Researcher: The target is a tetratricopeptide repeat protein from an unclassified Oleiphilus, possibly just one domain. Its site is mostly helical, with aromatic, aliphatic and charged side chains, and includes a loop near the N-terminus.

The target sequence: MTQQVKTPSDIGAQPRQISAVSTKKVSPEDAPRMQAVEQAMQEADYDTASQLAGDLLKTYPNNAPLHINLGVIDLKLQRYDDALTHFNRGCELDPSNIHCPLFKGEALLALARYEDAETEYLRALALDDTSLYAHYGLGVIYDLYLMKYDLAEDHYQAFIDGADEETNAEDVKRVKIWKRLLKRKAS

The starting 66-residue minibinder: MTLSEFLASIPKEEIKTYKEAPEDIRKKFLELMEKSGGLPLSSPMIAAVFDKQIESSEELQEELAK

Co-folded model of the target and the binder:
Amino acid sequence: MTQQVKTPSDIGAQPRQISAVSTKKVSPEDAPRMQAVEQAMQEADYDTASQLAGDLLKTYPNNAPLHINLGVIDLKLQRYDDALTHFNRGCELDPSNIHCPLFKGEALLALARYEDAETEYLRALALDDTSLYAHYGLGVIYDLYLMKYDLAEDHYQAFIDGADEETNAEDVKRVKIWKRLLKRKAS
Amino acid sequence: MTLSEFLASIPKEEIKTYKEAPEDIRKKFLELMEKSGGLPLSSPMIAAVFDKQIESSEELQEELAK
Repeated sequence: MTQQVKTPSDIGAQPRQISAVSTKKVSPEDAPRMQAVEQAMQEADYDTASQLAGDLLKTYPNNAPLHINLGVIDLKLQRYDDALTHFNRGCELDPSNIHCPLFKGEALLALARYEDAETEYLRALALDDTSLYAHYGLGVIYDLYLMKYDLAEDHYQAFIDGADEETNAEDVKRVKIWKRLLKRKAS
Repeated sequence: MTLSEFLASIPKEEIKTYKEAPEDIRKKFLELMEKSGGLPLSSPMIAAVFDKQIESSEELQEELAK
């Protein structure tokens, strides 16, 4: 007679499911191996995560979550070209992943491809125009790298308007100063 | 020590970017960013934020003095 263990109290976002259009189903033997990749990532053991995920990719070359995880692992290992390649593939395999533009934007920023990163962050805003991360990133990119100060001001203001003052107080304070300094540059 | 005070202490004539910063400076910056409780930033964005903070550090000190 088996007594049910209490259900977890945090029913949060579910793991991204494999696209049914183009993917091999993950076998029962390999499901724990997929979880082991995520566990190693949570432990910041990115070398182990990379090896495990690379092995699984041989069996599941069209698994979108696996490509996204490899992209994140490669970012952490500073393998930025590889990260972008995996993000591109994972996002092609699962077009519904609304975080894809942010993943790509980060890899592109690391590669100093600022106009390409701009495009991806703008795409993120097309999916969610309240994305604080996208506004913050665009503000900095326009201010530091593209020298488009009117656009930097707009995105800094959008960050200030959307930020929770209790949880983002230091970020808001800094961005207000950065925004004020733009007026000296634009003149 | 605040993030702003730490950044103001950095000799910006010698250290202008995150990539050029000594490891102890980068480590301290990351600790202070995490302690400040802001947006979770990836490594590429952290470097960009560092570079912006260094660029603006003198003006930040002036604003804090007001």

Modeller: The structures and binding effects here are plausible, but all are computed rather than measured. Each variant makes swaps in the best binder so far, the reference, and is compared with it.

Researcher: Binder loop residue L39 lies against target L132 and Y136, its backbone hydrogen-bonded to D171. Q53, in the binder's third helix, meets target R174 and W178. What is your verdict on L39I/Q53M?

Modeller: Favourable; predicted binding goes up, and this becomes the reference. I39 keeps the backbone bond but now meets target Y133 and F159, while M53 keeps the same partners. Better nonpolar packing may explain it, though neither swap is isolated.

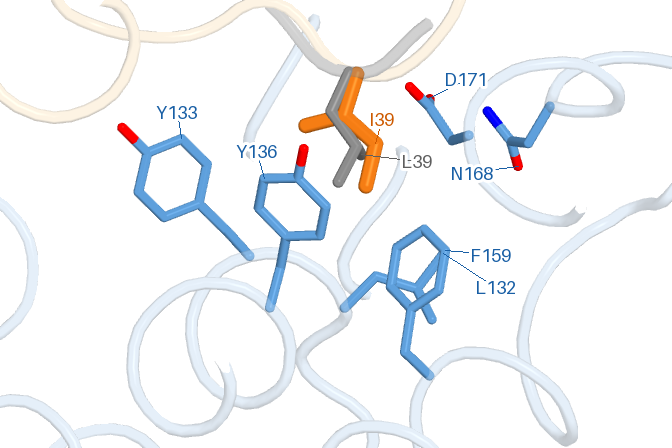
L39I, with the old side chain gray, the new one orange, and target residues including Y133, F159 and D171 blue. These views use one predicted model apiece and draw its polar contacts as dashes; the text counts only contacts that most of the models share.

Researcher: Binder loop residue P40 only grazes target Y133. Does P40D leave binding better or worse?

Modeller: Better, as modelled, so it carries forward. D40 rests against target Q14 and forms a salt bridge with R16, probably anchoring the two loops together.

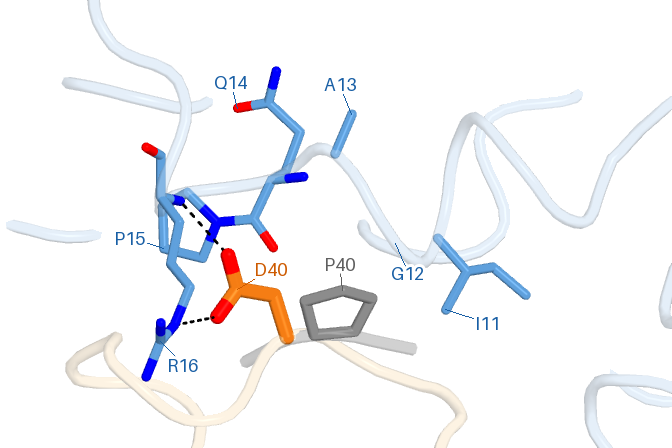
P40D beside target Q14, P15 and R16.

Researcher: In helix 3, binder S43 has no steady partner and S56 hydrogen-bonds to target W178. Give me a call on S43Q/S56N: keep, cut or indifferent?

Modeller: Cut; predicted binding worsens sharply. Q43 only skims target L75, K76 and Q78, and N56 brushes target K185. Losing the W178 bond is the likely cost, since asparagine may not fit where a small hydroxyl does.

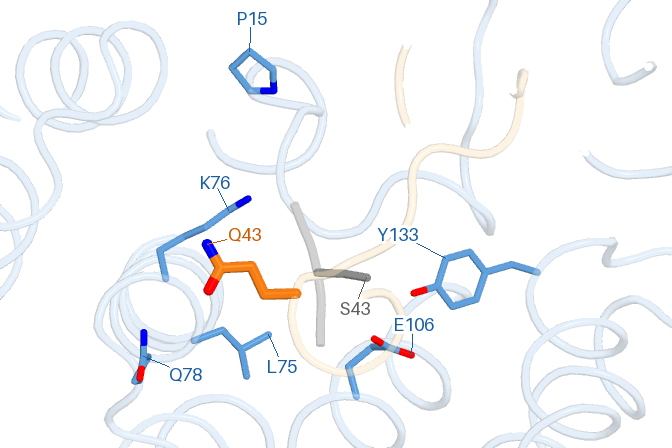
S43Q near target L75, K76 and Q78.

Researcher: Binder M33, in helix 2, touches target R174. Binder I39 contacts target I11, Y133, Y136 and F159. How do you judge M33Y/I39T?

Modeller: Neutral; computed binding is about flat, and the reference stands. Both new side chains hydrogen-bond to target D171, but T39 loses the aromatic contacts. The polar gains may offset the lost packing.

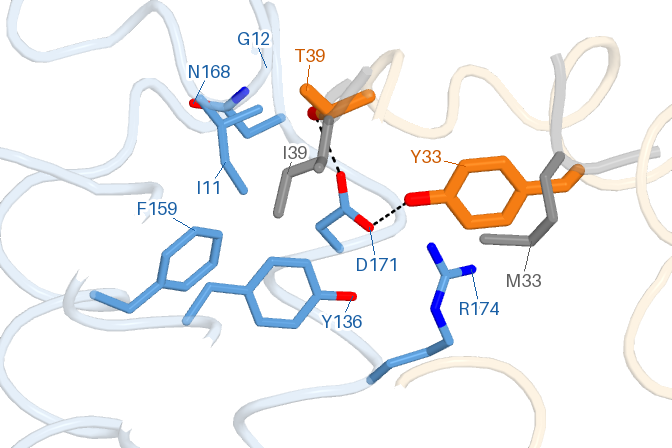
M33Y/I39T with target I11, D171 and R174.

Researcher: Binder M53 lies against target R174, while E59, further along helix 3, touches target L181 and pairs with R184. Is M53F/E59K better or worse than the reference?

Modeller: Far worse, by prediction. F53 still meets R174, but K59 merely touches R184, and binder S56 loses its hydrogen bond. Replacing a salt bridge with like charges probably hurts, though the bulky ring could contribute.

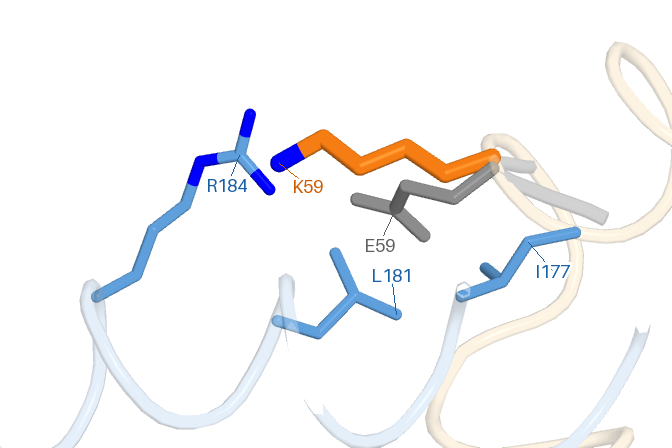
E59K with target I177, L181 and R184.

Researcher: Binder L64, late in helix 3, grazes target E170 and K173. Keep, cut or indifferent for L64I?

Modeller: Cut; modelled binding worsens. I64 makes no steady contact, perhaps because branching closer to the backbone alters its reach and suits a helix less well.

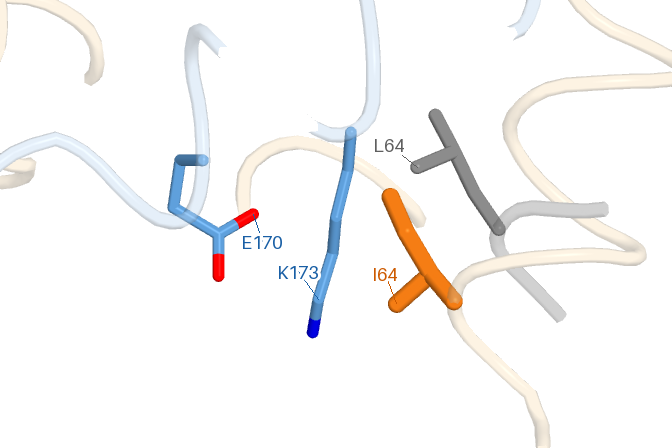
L64I near target E170 and K173.

Researcher: Binder M45, early in helix 3, nestles among target L109, Y121, Y133 and G137, and binder E59 pairs with target R184. Your verdict on M45K/E59M?

Modeller: Unfavourable; predicted binding falls steeply. The binder cannot be placed reliably, so its new contacts are unknown. Putting a charge in a largely nonpolar pocket and removing a salt bridge could both be costly.

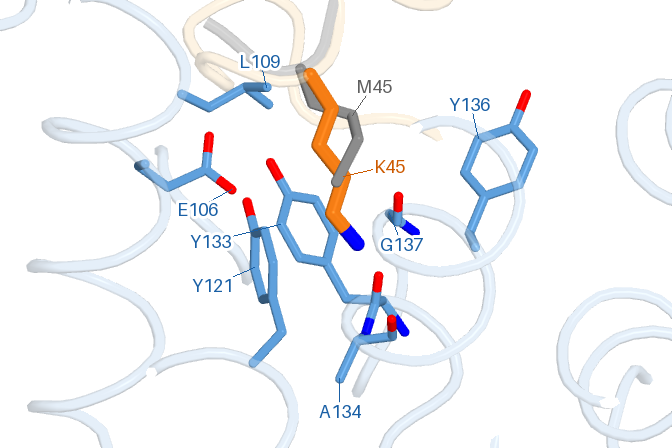
M45K laid onto the earlier design's pose, among target L109, Y121, Y133 and G137.

Researcher: In helix 3, binder P44 sits against target E106 and A110, and binder L60 against target R174 and I177. Is binding better or worse with P44L/L60F?

Modeller: Much worse in the predictions. The binder shifts, L44 meets target Y133, F60 adds target W178, and binder S56 loses its hydrogen bond. One or both larger side chains may be crowding the helix out of position.

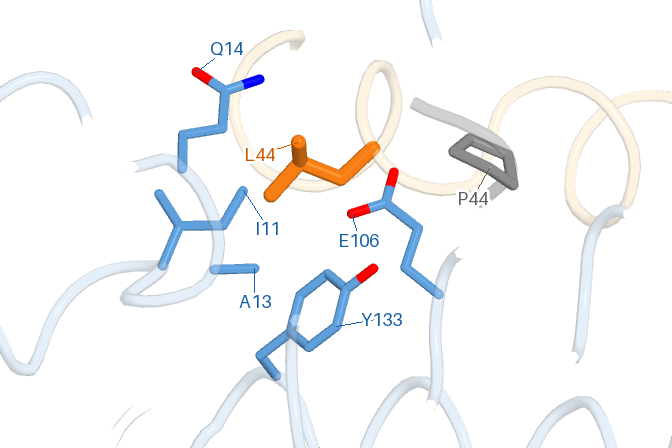
P44L, with the old binder laid onto the new pose, near target Q14, E106 and Y133.

Researcher: Binder loop residue G37 brushes target D171, and binder E59 engages target L181 and R184. What is your call on G37Q/E59D?

Modeller: Cut; binding is expected to worsen. Q37 only skims the target around N168, and D59 keeps both partners, salt bridge included. The contacts don't explain the loss.

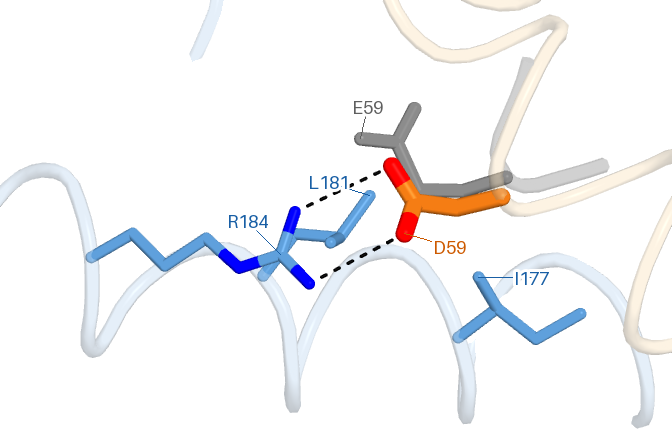
E59D beside target I177, L181 and R184.

Researcher: Binder K52, midway along helix 3, pairs with target D143 and lies against W178, near the like-charged K185. Binder S56 bonds to that same tryptophan. What verdict would you give K52R/S56A?

Modeller: Unfavourable; computed binding drops a long way. R52 keeps the salt bridge and adds target L144, whereas A56 just grazes target L181. The missing hydroxyl is the likelier cause, though arginine may share the blame.

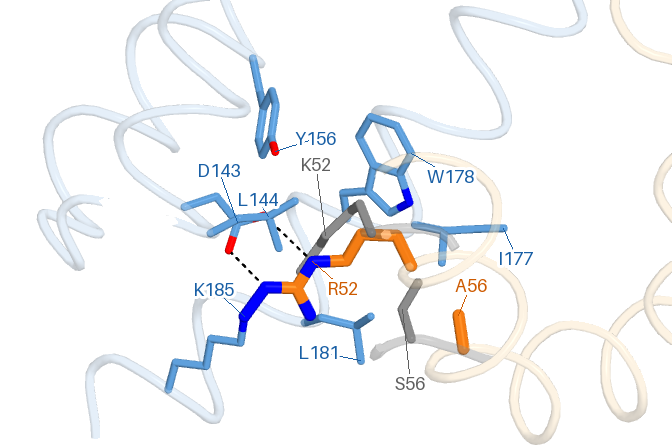
K52R/S56A with target D143, L144, W178 and L181.

Researcher: Binder S43 still lacks a steady partner, and E63, at the other end of helix 3, touches target I177. Better or worse with S43L/E63Q?

Modeller: Better, as predicted binding goes, making this the reference. L43 rests on target Q78, Q63 stays on I177, and binder D40 and S42 gain hydrogen bonds to target Q14. Leucine may help settle the neighbouring loop, but either swap could be responsible.

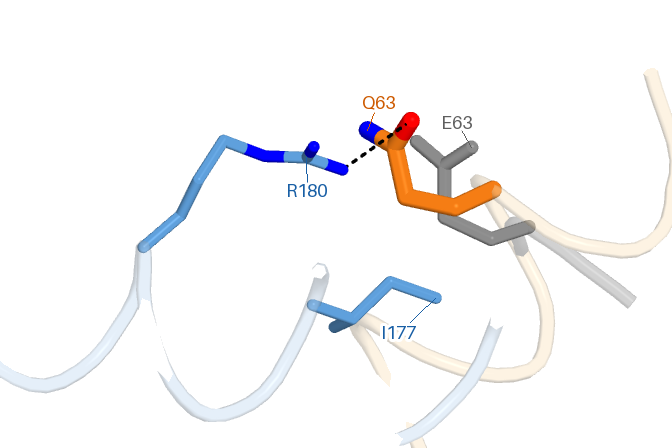
E63Q beside target I177 and R180.

Researcher: With binder K52 paired to target D143 and binder Q63 on target I177, is K52Q/Q63E keep, cut or indifferent?

Modeller: Cut; modelled binding is far weaker. Q52 stays on target W178 but only hydrogen-bonds to D143. E63 gains a salt bridge to target R180, while binder D40 loses target Q14 and R16. Earlier references tolerate E63, so I suspect the lost lysine.

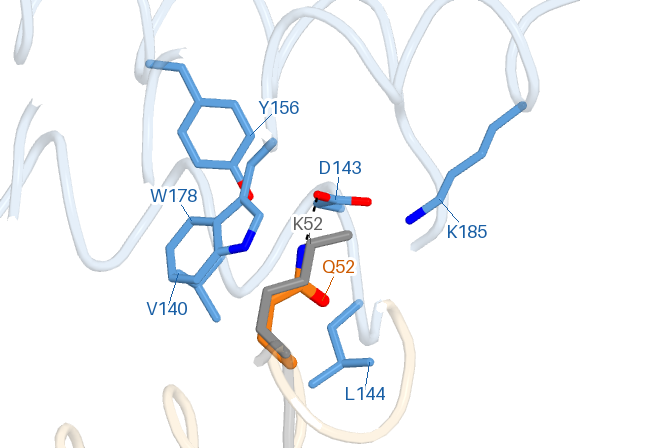
K52Q with target D143, W178 and K185.

Researcher: Neither binder D24, in helix 2, nor I46, in helix 3, contacts the target steadily. Your verdict on D24S/I46L?

Modeller: Favourable; predicted binding rises, and both swaps join the reference. Neither new residue has a steady target partner, and binder I39 loses target Y133, so the contacts offer no explanation. An effect on the binder's own fold is possible.

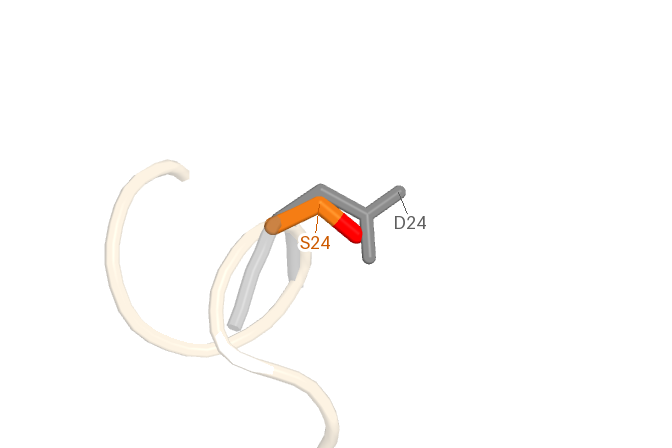
D24S, with no target residue close enough to draw.

Researcher: Binder L64 now lies against target K173 and I177. Does L64I leave this reference better or worse?

Modeller: Worse, as computed. I64 holds neither contact, and binder E59 also loses I177. Leucine's shape seems to matter here, beyond its being nonpolar.

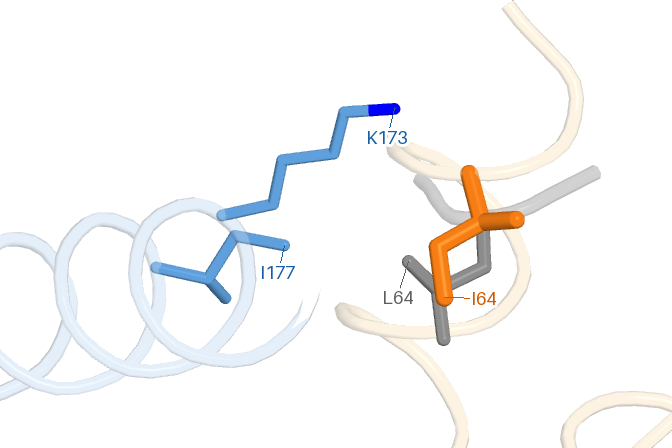
L64I near target K173 and I177.

Researcher: Binder L30, in helix 2, has no steady target contact, while binder M45 occupies the pocket of target L109, Y121, Y133 and G137. Your call on L30E/M45L?

Modeller: Indifferent; predicted binding is about level, so the reference stays. E30 also lacks a partner, and L45 keeps all but Y121. The pocket appears to accept another nonpolar side chain of similar size.

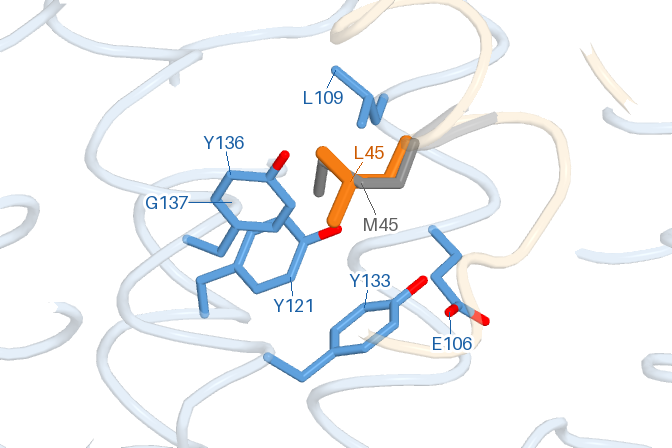
M45L among target L109, Y121, Y133 and G137.

Researcher: Which design is best overall?

Modeller: The one carrying D24S/L39I/P40D/S43L/I46L/Q53M/E63Q. It is predicted to bind far better than the start, with a confidently modelled interface.

Its sequence: MTLSEFLASIPKEEIKTYKEAPESIRKKFLELMEKSGGIDLSLPMLAAVFDKMIESSEELQEQLAK

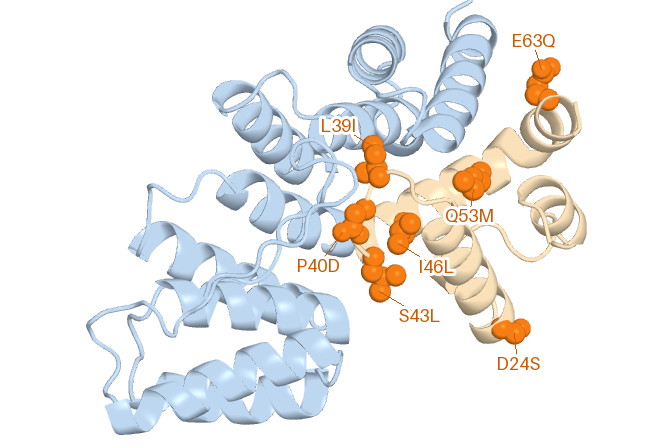
The final complex, with the target pale blue, the binder pale orange and side chains that differ from the start as orange spheres.

Researcher: What does this target want from a binder?

Modeller: The predictions favour an interface carried by helix 3 and the loop before it. In that loop, they favour an acid at binder position 40 facing target R16, the only gain traced to a single swap. Nearby, binder I39 offers nonpolar contact to target F159 and a backbone bond to D171, and binder S42 hydrogen-bonds to target E106 and Y133.

Along the binder's helix, they favour compact proline at 44, methionine or leucine at 45, lysine at 52 for target D143, serine at 56 for target W178, and glutamate at 59 for target R184. Nonpolar binder M53, L60 and L64 cover the patch formed by target K173, R174 and I177.

They disfavour isoleucine at 64. On the less certain evidence of paired swaps, they also disfavour a charge at 45, extra bulk at 44 and 60, and losing the salt bridges at 52 or 59. Every variant that loses the bond between binder S56 and target W178 is predicted to bind far worse.